# Swaps in an antibody Fv against a putative pterin-4-alpha-carbinolamine dehydratase

Target, a bacterial putative pterin-4-alpha-carbinolamine dehydratase: MRTNDANKLLANRSCRSCVWGVKLPGEKIGEYKSQISSEWSFESDGGIEKLYRRWKFKNFNEAKAFVDKISELAEAEGHHPDITFSYDYVEIVLYTHKAGGLAEEDFILAAKIDKIL

Starting Fv, numbered sequentially along each chain: VH: EVQLVESGGGLVQPGGSLRLSCAASGFTISDGEIHWVRQSPGKGLEWVARIIPSQDSPRYADSVKGRFTISADTSKNTAYLQMNSLRAEDTAIYYCSRKPLDSEVALDYWGQGTLVTVSS VL: DIQMTQSPILLSASVGDRVTITCRASQDIISNLAWYQQRTNGSPRLLIYSASKLLSGVPSRFSGSRSGTDFTLTISSLQPEDEADYYCQQDYLLPYTFGAGTKVEIK

Modelled complex:
């Protein structure tokens, strides 16, 4: 990827600069899917498309540390996932309520979360 | 050679339980997803459950949620489907199949299937 | 859930014929569509993934295409061993869903 394309990468963009709450068309979802980890699962829940991913950890302290990093990122970006964690795992769900599904900010945050570990 | 071998099917009464096994060889189950898909004359092919063993991340079809539990034992390279509170409509051939992680490829290898019959 | 509508249910053709099977998704699934073959007493066998990509080892007479939410499996010259049931499947969103199938018979 050339340097001038780096500014278009999801991980380099800001959720604060999005047109927030706009459901993405399929071609954009396909484009953005290629920029996030294949470990994100695309799932329908109550007719709403969402991104799911789980990480395994050795213990609760490591799981909590990851949650803390995600929380800082979410605050900085102004977009917040559903976070579930327990002794040895963290699960993240991304979607945008206002959009009724997947919006640009969901993919931006997913791409940034991919870079934490 | 990649292989998946299902076992544990049989005849069971409504309300009963069975545990299916999916023994994998020729690949490591932690490198992908393991899916259970069932086939019946009335409903054709129906996705049932998936686990991503590296994430320990199970997912279920609504028709089985709360009754079935998918799991993986990476030390035995085997996935399991625990089926509780079985109903007549669960009667089917159950296949396990693989979906590679980090790939566009769909369910590329399937086992031979194991028959589950739920009948009074 | 995404519904996959497959047609025809039954297709009878001669060896050498060009055969087409269609599958329509109830919503946009991009190119996340797979085609499977299942011979009598056999397990499903993946033929095509990502709508148009041929799995290694599958004969080149099989091809797939997409137009919006309409997908087509084509067998360019039907062979006796192609007598089977064929299923489409979306793998865009869980729960994954399958078409009802097309039985291809040799006349």
């Amino acid at each position: 990827m050339r340097t001038n394309d780096a500014n278009k990468l999801l991980a380099n963009r800001s959720c604060r600069s999005c047109v927030w709450g706009v459901k993405l068309p399929g071609e954009k979802i396909g484009e953005y899917k290629s920029q996030i980890s294949s470990e994100w699962s695309f799932e329908s829940d109550g007719g709403i498309e969402k991104l799911y991913r789980r990480w395994k950890f050795k213990n609760f302290n490591e799981a909590k540390a990851f949650v803390d990093k995600i929380s800082e990122l979410a605050e900085a970006e102004g977009h917040h996932p559903d976070i579930t964690f327990s002794y040895d795992y963290v699960e993240i769900v991304l979607y945008t309520h206002k959009a009724g599904g997947l919006a640009e900010e969901d993919f931006i945050l997913a791409a940034k979360i991919d870079k934490i570990l | 050679e990649v292989q998946l071998v299902e076992s544990g099917g049989g005849l069971v009464q409504p309300g009963g339980s069975l545990r299916l096994s999916c023994a994998a060889s020729g690949f490591t189950i932690s490198d992908g997803e393991i899916h259970w898909v069932r086939q019946s004359p009335g409903k054709g092919l129906e996705w049932v459950a998936r686990i991503i063993p590296s994430q320990d991340s199970p997912r279920y079809a609504d028709s089985v949620k709360g009754r079935f539990t998918i799991s993986a034992d990476t030390s035995k390279n085997t996935a399991y489907l625990q089926m509780n509170s079985l109903r007549a409509e669960d009667t089917a051939i159950y296949y396990c199949s693989r979906k590679p992680l980090d790939s566009e490829v769909a369910l590329d290898y399937w086992g031979q299937g194991t028959l589950v019959t739920v009948s009074s | 859930d995404i519904q996959m509508t497959q047609s025809p249910i039954l297709l009878s053709a001669s060896v050498g014929d060009r055969v087409t099977i269609t599958c329509r998704a109830s919503q946009d699934i991009i190119s996340n569509l797979a085609w499977y073959q299942q011979r009598t007493n056999g397990s499903p066998r993946l033929l095509i993934y990502s709508a148009s990509k041929l799995l290694s080892g599958v004969p080149s007479r099989f091809s797939g295409s997409r137009s919006g939410t309409d997908f087509t499996l084509t067998i360019s010259s039907l062979q006796p061993e192609d007598e089977a049931d064929y299923y489409c499947q979306q793998d865009y969103l869980l729960p994954y869903t399958f078409g009802a199938g097309t039985k291809v018979e040799i006349k």

All structures and binding effects here are computed estimates that experiments would have to confirm.

## Heavy-chain S54K and light-chain L94V

Heavy-chain S54, in CDR-H2, grazed target K56. Light-chain L94, in CDR-L3, made backbone hydrogen bonds with target F42 and S44 and packed against E43. With both swaps, the complex was predicted to be far more stable, and this variant became the baseline. K54 formed a salt bridge with target E39, while V94 held no steady contact. The charge pair may have helped, but the swaps were not tested separately.

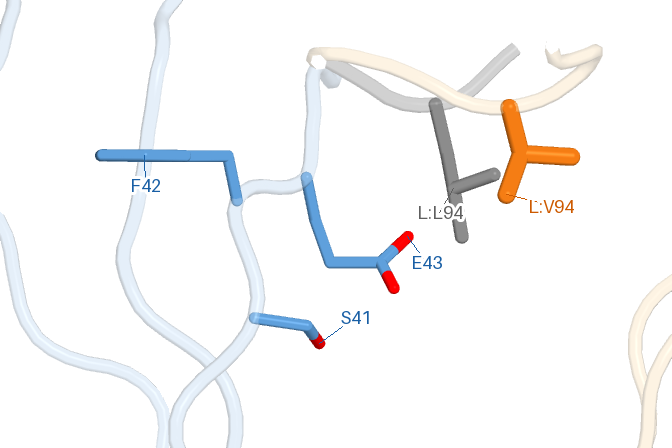
Light-chain L94V near target S41, F42 and E43, with the old side chain gray, the new one orange and target residues blue. Throughout, dashed lines are the polar contacts of just the one model drawn; the text goes by what most predictions agree on, which may be fewer bonds.

## Heavy-chain S57K and L101F

S57, in CDR-H2, lay at the fringe of target Y52 and R54. L101, in CDR-H3, packed against target E39 and hydrogen-bonded to S38 through its backbone. This variant was expected to bind less avidly than the baseline and was dropped. F101 packed against target S38 and E39. K57 met target Y52 and paired with E91, but its positive charge sat near R54, where repulsion may have outweighed those gains.

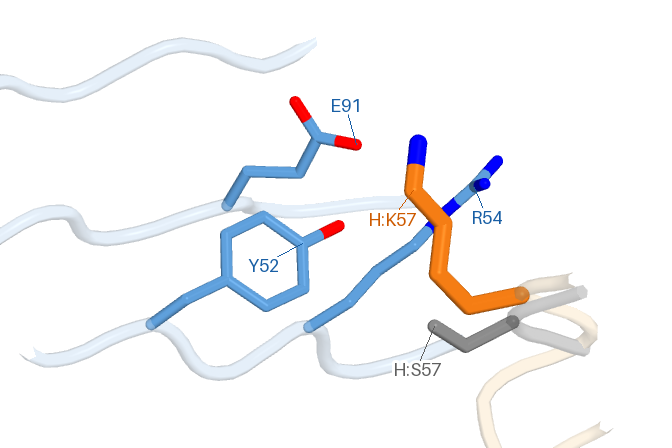
Heavy-chain S57K near target Y52, R54 and E91.

## Light-chain I30T and Y92L

I30, in CDR-L1, rested on target G26 and F42. Y92, in CDR-L3, packed against target F42 and E49 and hydrogen-bonded to E49. Relative to the baseline, predicted binding deteriorated, so neither swap was kept. T30 touched target G26 and G30, and L92 touched K33 and F42. Leucine has no hydroxyl, and losing the bond to E49 was one plausible cost.

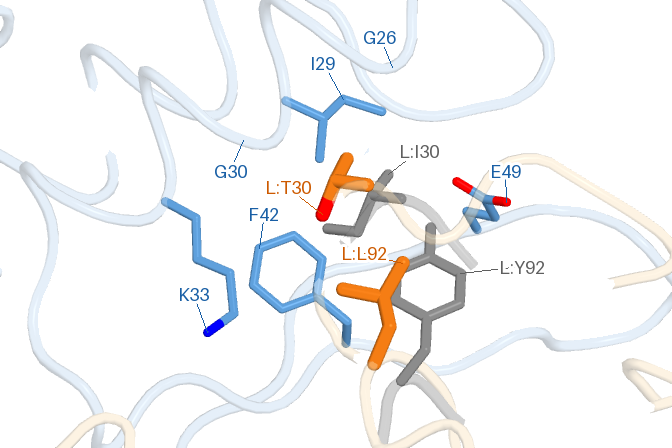
Light-chain I30T and Y92L near target G26, I29, G30, K33, F42 and E49.

## Heavy-chain D56S and light-chain D28N

Heavy-chain D56, in CDR-H2, packed against target K56 and made a backbone hydrogen bond to R54. Light-chain D28, in CDR-L1, only brushed target G26. With these swaps, the modelled complex was far less stable, and the baseline stood. S56 hydrogen-bonded to target K56 but lost the bond to R54, while N28 remained peripheral. Removing a negative charge beside two basic target residues was the likelier cause.

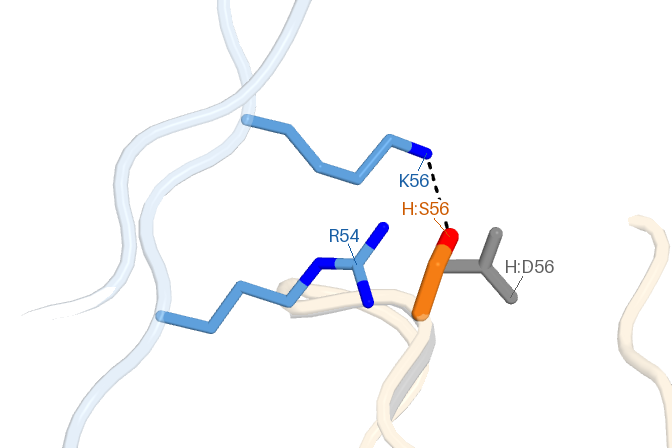
Heavy-chain D56S near target R54 and K56.

## Heavy-chain L101R

L101 contacted target S38 through its backbone and packed against E39. The arginine variant was expected to bind about as avidly as the baseline and was not adopted. R101 added a salt bridge to target E39 and hydrogen bonds to the backbone of S38 and E39. On an exposed loop, such bonds may only repay the cost of displacing water and immobilizing a flexible side chain.

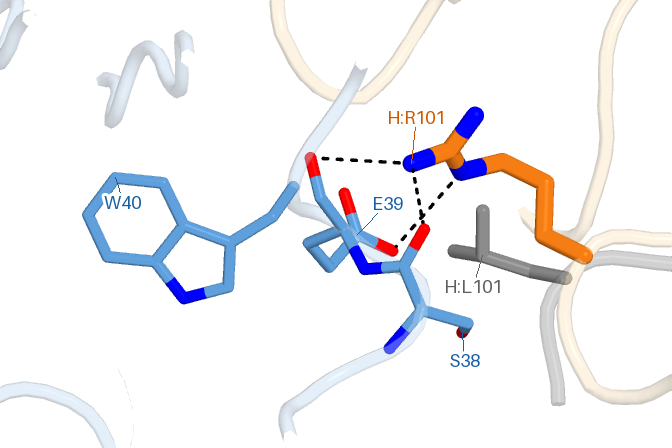
Heavy-chain L101R near target S38, E39 and W40.

## Heavy-chain E33S

E33, in CDR-H1, had no lasting contact with the target. Predicted binding improved with serine, and this variant became the baseline. S33 made no steady contact either, but heavy-chain R50 regained a salt bridge to target E43, and heavy-chain D102 hydrogen-bonded to target S38. The effect was probably indirect: removing a negative charge may have freed R50 or eased the approach to an acidic surface.

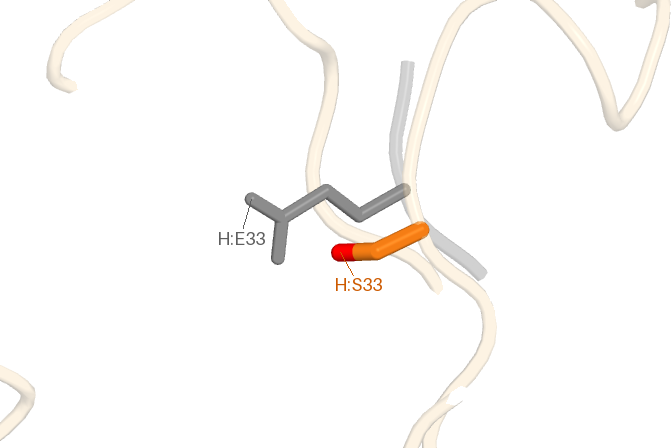
Heavy-chain E33S, with no target residue close enough to be drawn.

## Heavy-chain T28S and L101F

T28, in CDR-H1, did not engage the target, and L101 now only skimmed target S38 and E39. With both swaps, the complex was computed to be more stable, making this the new baseline. S28 stayed out of contact, whereas F101 packed against both loop residues. Its broad ring may have covered them better, though T28S could have contributed. The result also suggested that S57K had been the liability in the earlier pairing.

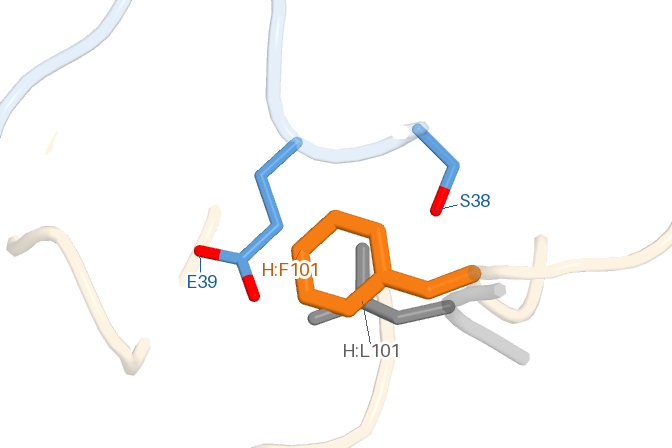
Heavy-chain L101F near target S38 and E39.

## Heavy-chain R50Y and D102Q

R50, in CDR-H2, formed a salt bridge with target E43, and D102, in CDR-H3, hydrogen-bonded to target S38. This variant was expected to bind far less avidly than the baseline and was set aside. Y50 scarcely reached target S41 and E43, and Q102 had no steady partner. Heavy-chain R59 also lost its salt bridge to target E91. Either swap could have weakened this polar network.

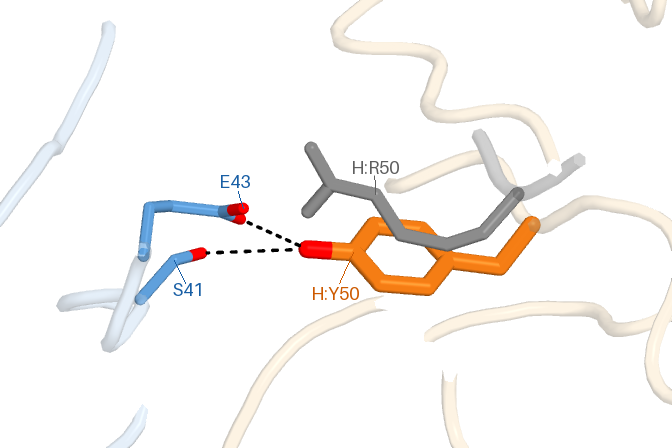
Heavy-chain R50Y near target S41 and E43.

## Light-chain I30A and L93Y

I30 lay against the target helix at G26, I29 and G30. L93, in CDR-L3, packed against target F42, E43, S44 and E49. Computed binding deteriorated, leaving the baseline in place. Y93 kept all of leucine's partners, but A30 reached only G26. Helical glycines leave room for a bulky nonpolar neighbor, which alanine probably could not supply, although the tyrosine may also have fitted less well.

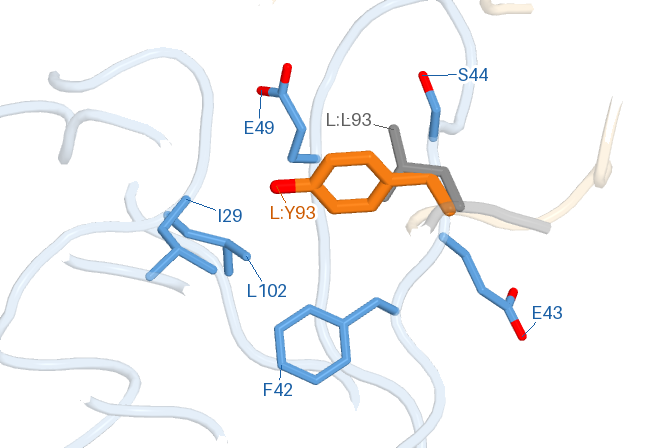
Light-chain L93Y near target I29, F42, E43, S44, E49 and L102.

## Light-chain L93N

This swap changed only L93, which spanned target F42, E43, S44 and E49. With asparagine, the complex was predicted to be far less stable, so leucine stayed. N93 retained only F42, and heavy-chain R59 lost its packing against target E43 and its salt bridge to E91. A sizeable nonpolar side chain here apparently helped seat both chains on the target.

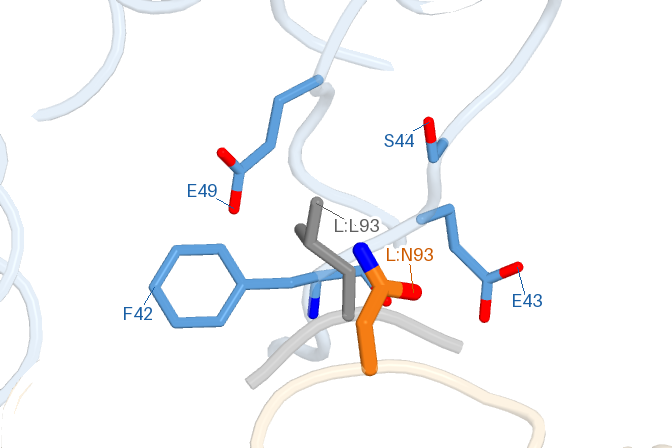
Light-chain L93N near target F42, E43, S44 and E49.

## Heavy-chain F101Y and light-chain V94R

Heavy-chain F101 covered target S38 and E39. In this baseline, light-chain V94 made backbone hydrogen bonds with target F42 and S44 and packed against E43. The variant was expected to bind far less avidly and was discarded. It could not be placed reliably on the target, so no contacts explained the result. A long, charged arginine might have disturbed the backbone pairing, but the tyrosine could not be excluded.

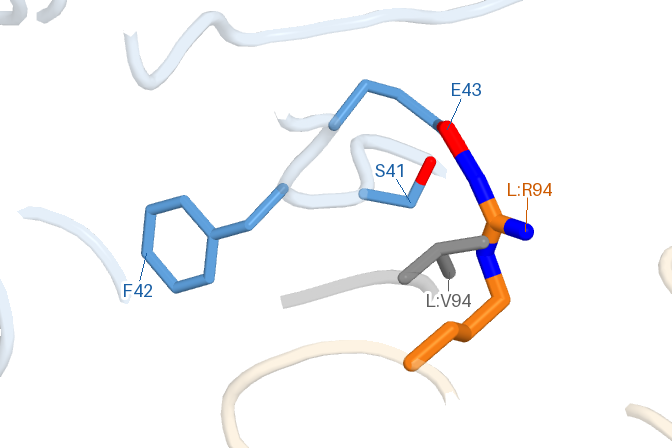
Light-chain V94R near target S41, F42 and E43.

## Heavy-chain K54Y

K54 packed against target E39 and formed a salt bridge with it. With tyrosine, predicted binding deteriorated sharply, and the swap was rejected. The binding arrangement was again too uncertain to read contacts from. Tyrosine could not supply the charge pair, and its rigid ring may have been hard to accommodate.

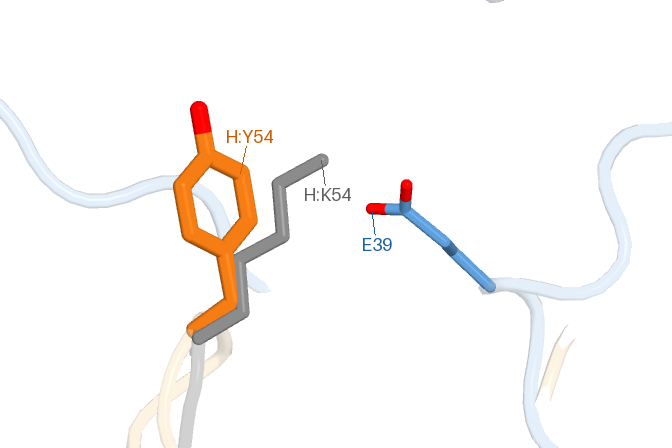
Heavy-chain K54Y near target E39, with the variant laid onto the earlier design's pose.

## Heavy-chain K54S and light-chain V94I

Heavy-chain K54 paired with target E39, and light-chain V94 bonded through its backbone to target F42 and S44. With both swaps, the modelled complex was about as stable as before, and the baseline was retained. S54 gave up the salt bridge, while I94 preserved valine's contacts. Either the bridge mattered little or isoleucine compensated, so lost charge alone might not explain the K54Y result.

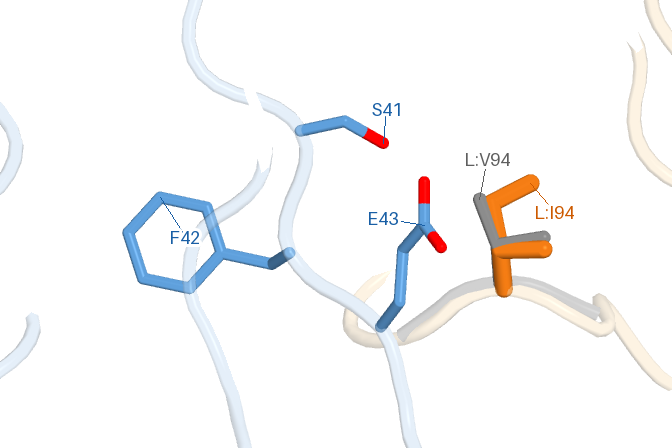
Light-chain V94I near target S41, F42 and E43.

## Heavy-chain D56Y

D56 now formed a salt bridge with target K56, alongside its packing there and its backbone bond to R54. The tyrosine variant was expected to bind far less avidly than the baseline and was not kept. Y56 held the backbone bond but lost target K56, and heavy-chain R59 lost its bridge to target E91. Together with the D56S variant, this suggested that the position needed its negative charge.

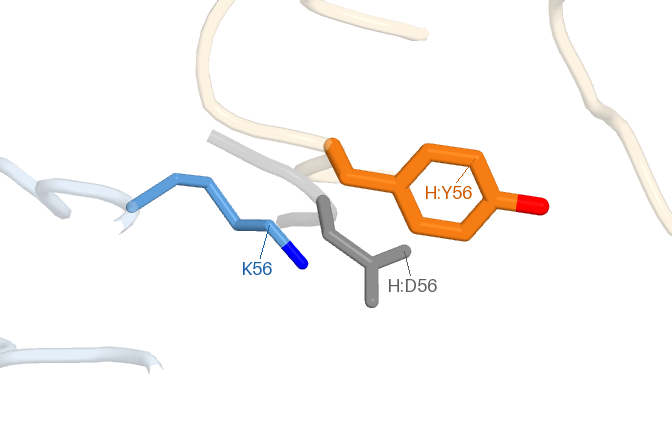
Heavy-chain D56Y near target K56.

## The final design and what the target favors

The best design carried heavy-chain T28S, E33S, S54K and L101F with light-chain L94V. It was predicted to bind far better than the start, with a confidently modelled interface.

Final Fv: VH: EVQLVESGGGLVQPGGSLRLSCAASGFSISDGSIHWVRQSPGKGLEWVARIIPKQDSPRYADSVKGRFTISADTSKNTAYLQMNSLRAEDTAIYYCSRKPFDSEVALDYWGQGTLVTVSS VL: DIQMTQSPILLSASVGDRVTITCRASQDIISNLAWYQQRTNGSPRLLIYSASKLLSGVPSRFSGSRSGTDFTLTISSLQPEDEADYYCQQDYLVPYTFGAGTKVEIK

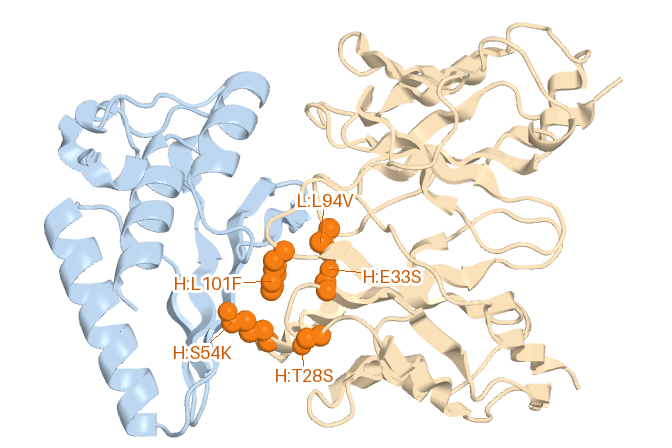
The final complex, with the target pale blue, the binder pale orange and side chains that differ from the start as orange spheres.

On the heavy chain, the predictions favored complementary charges: D56 facing target K56, R50 facing E43, and R59, never varied, facing E43 and E91. They also favored F101 and D102 against the target's S38–E39 loop, and serine over glutamate at heavy-chain 33. Heavy-chain K54 suited target E39 but appeared replaceable.

On the light chain, they favored nonpolar bulk: I30 on the target helix, L93 across target F42 to S44, and Y92 with its hydroxyl available to target E49. Valine or isoleucine at light-chain 94 supported backbone pairing with the target strand.

The clearest swaps to avoid were tyrosine at heavy-chain 54 or 56 and asparagine at light-chain 93. Paired swaps also cast doubt on lysine at heavy-chain 57 and arginine at light-chain 94. Extra polar contacts alone did not ensure better predicted binding.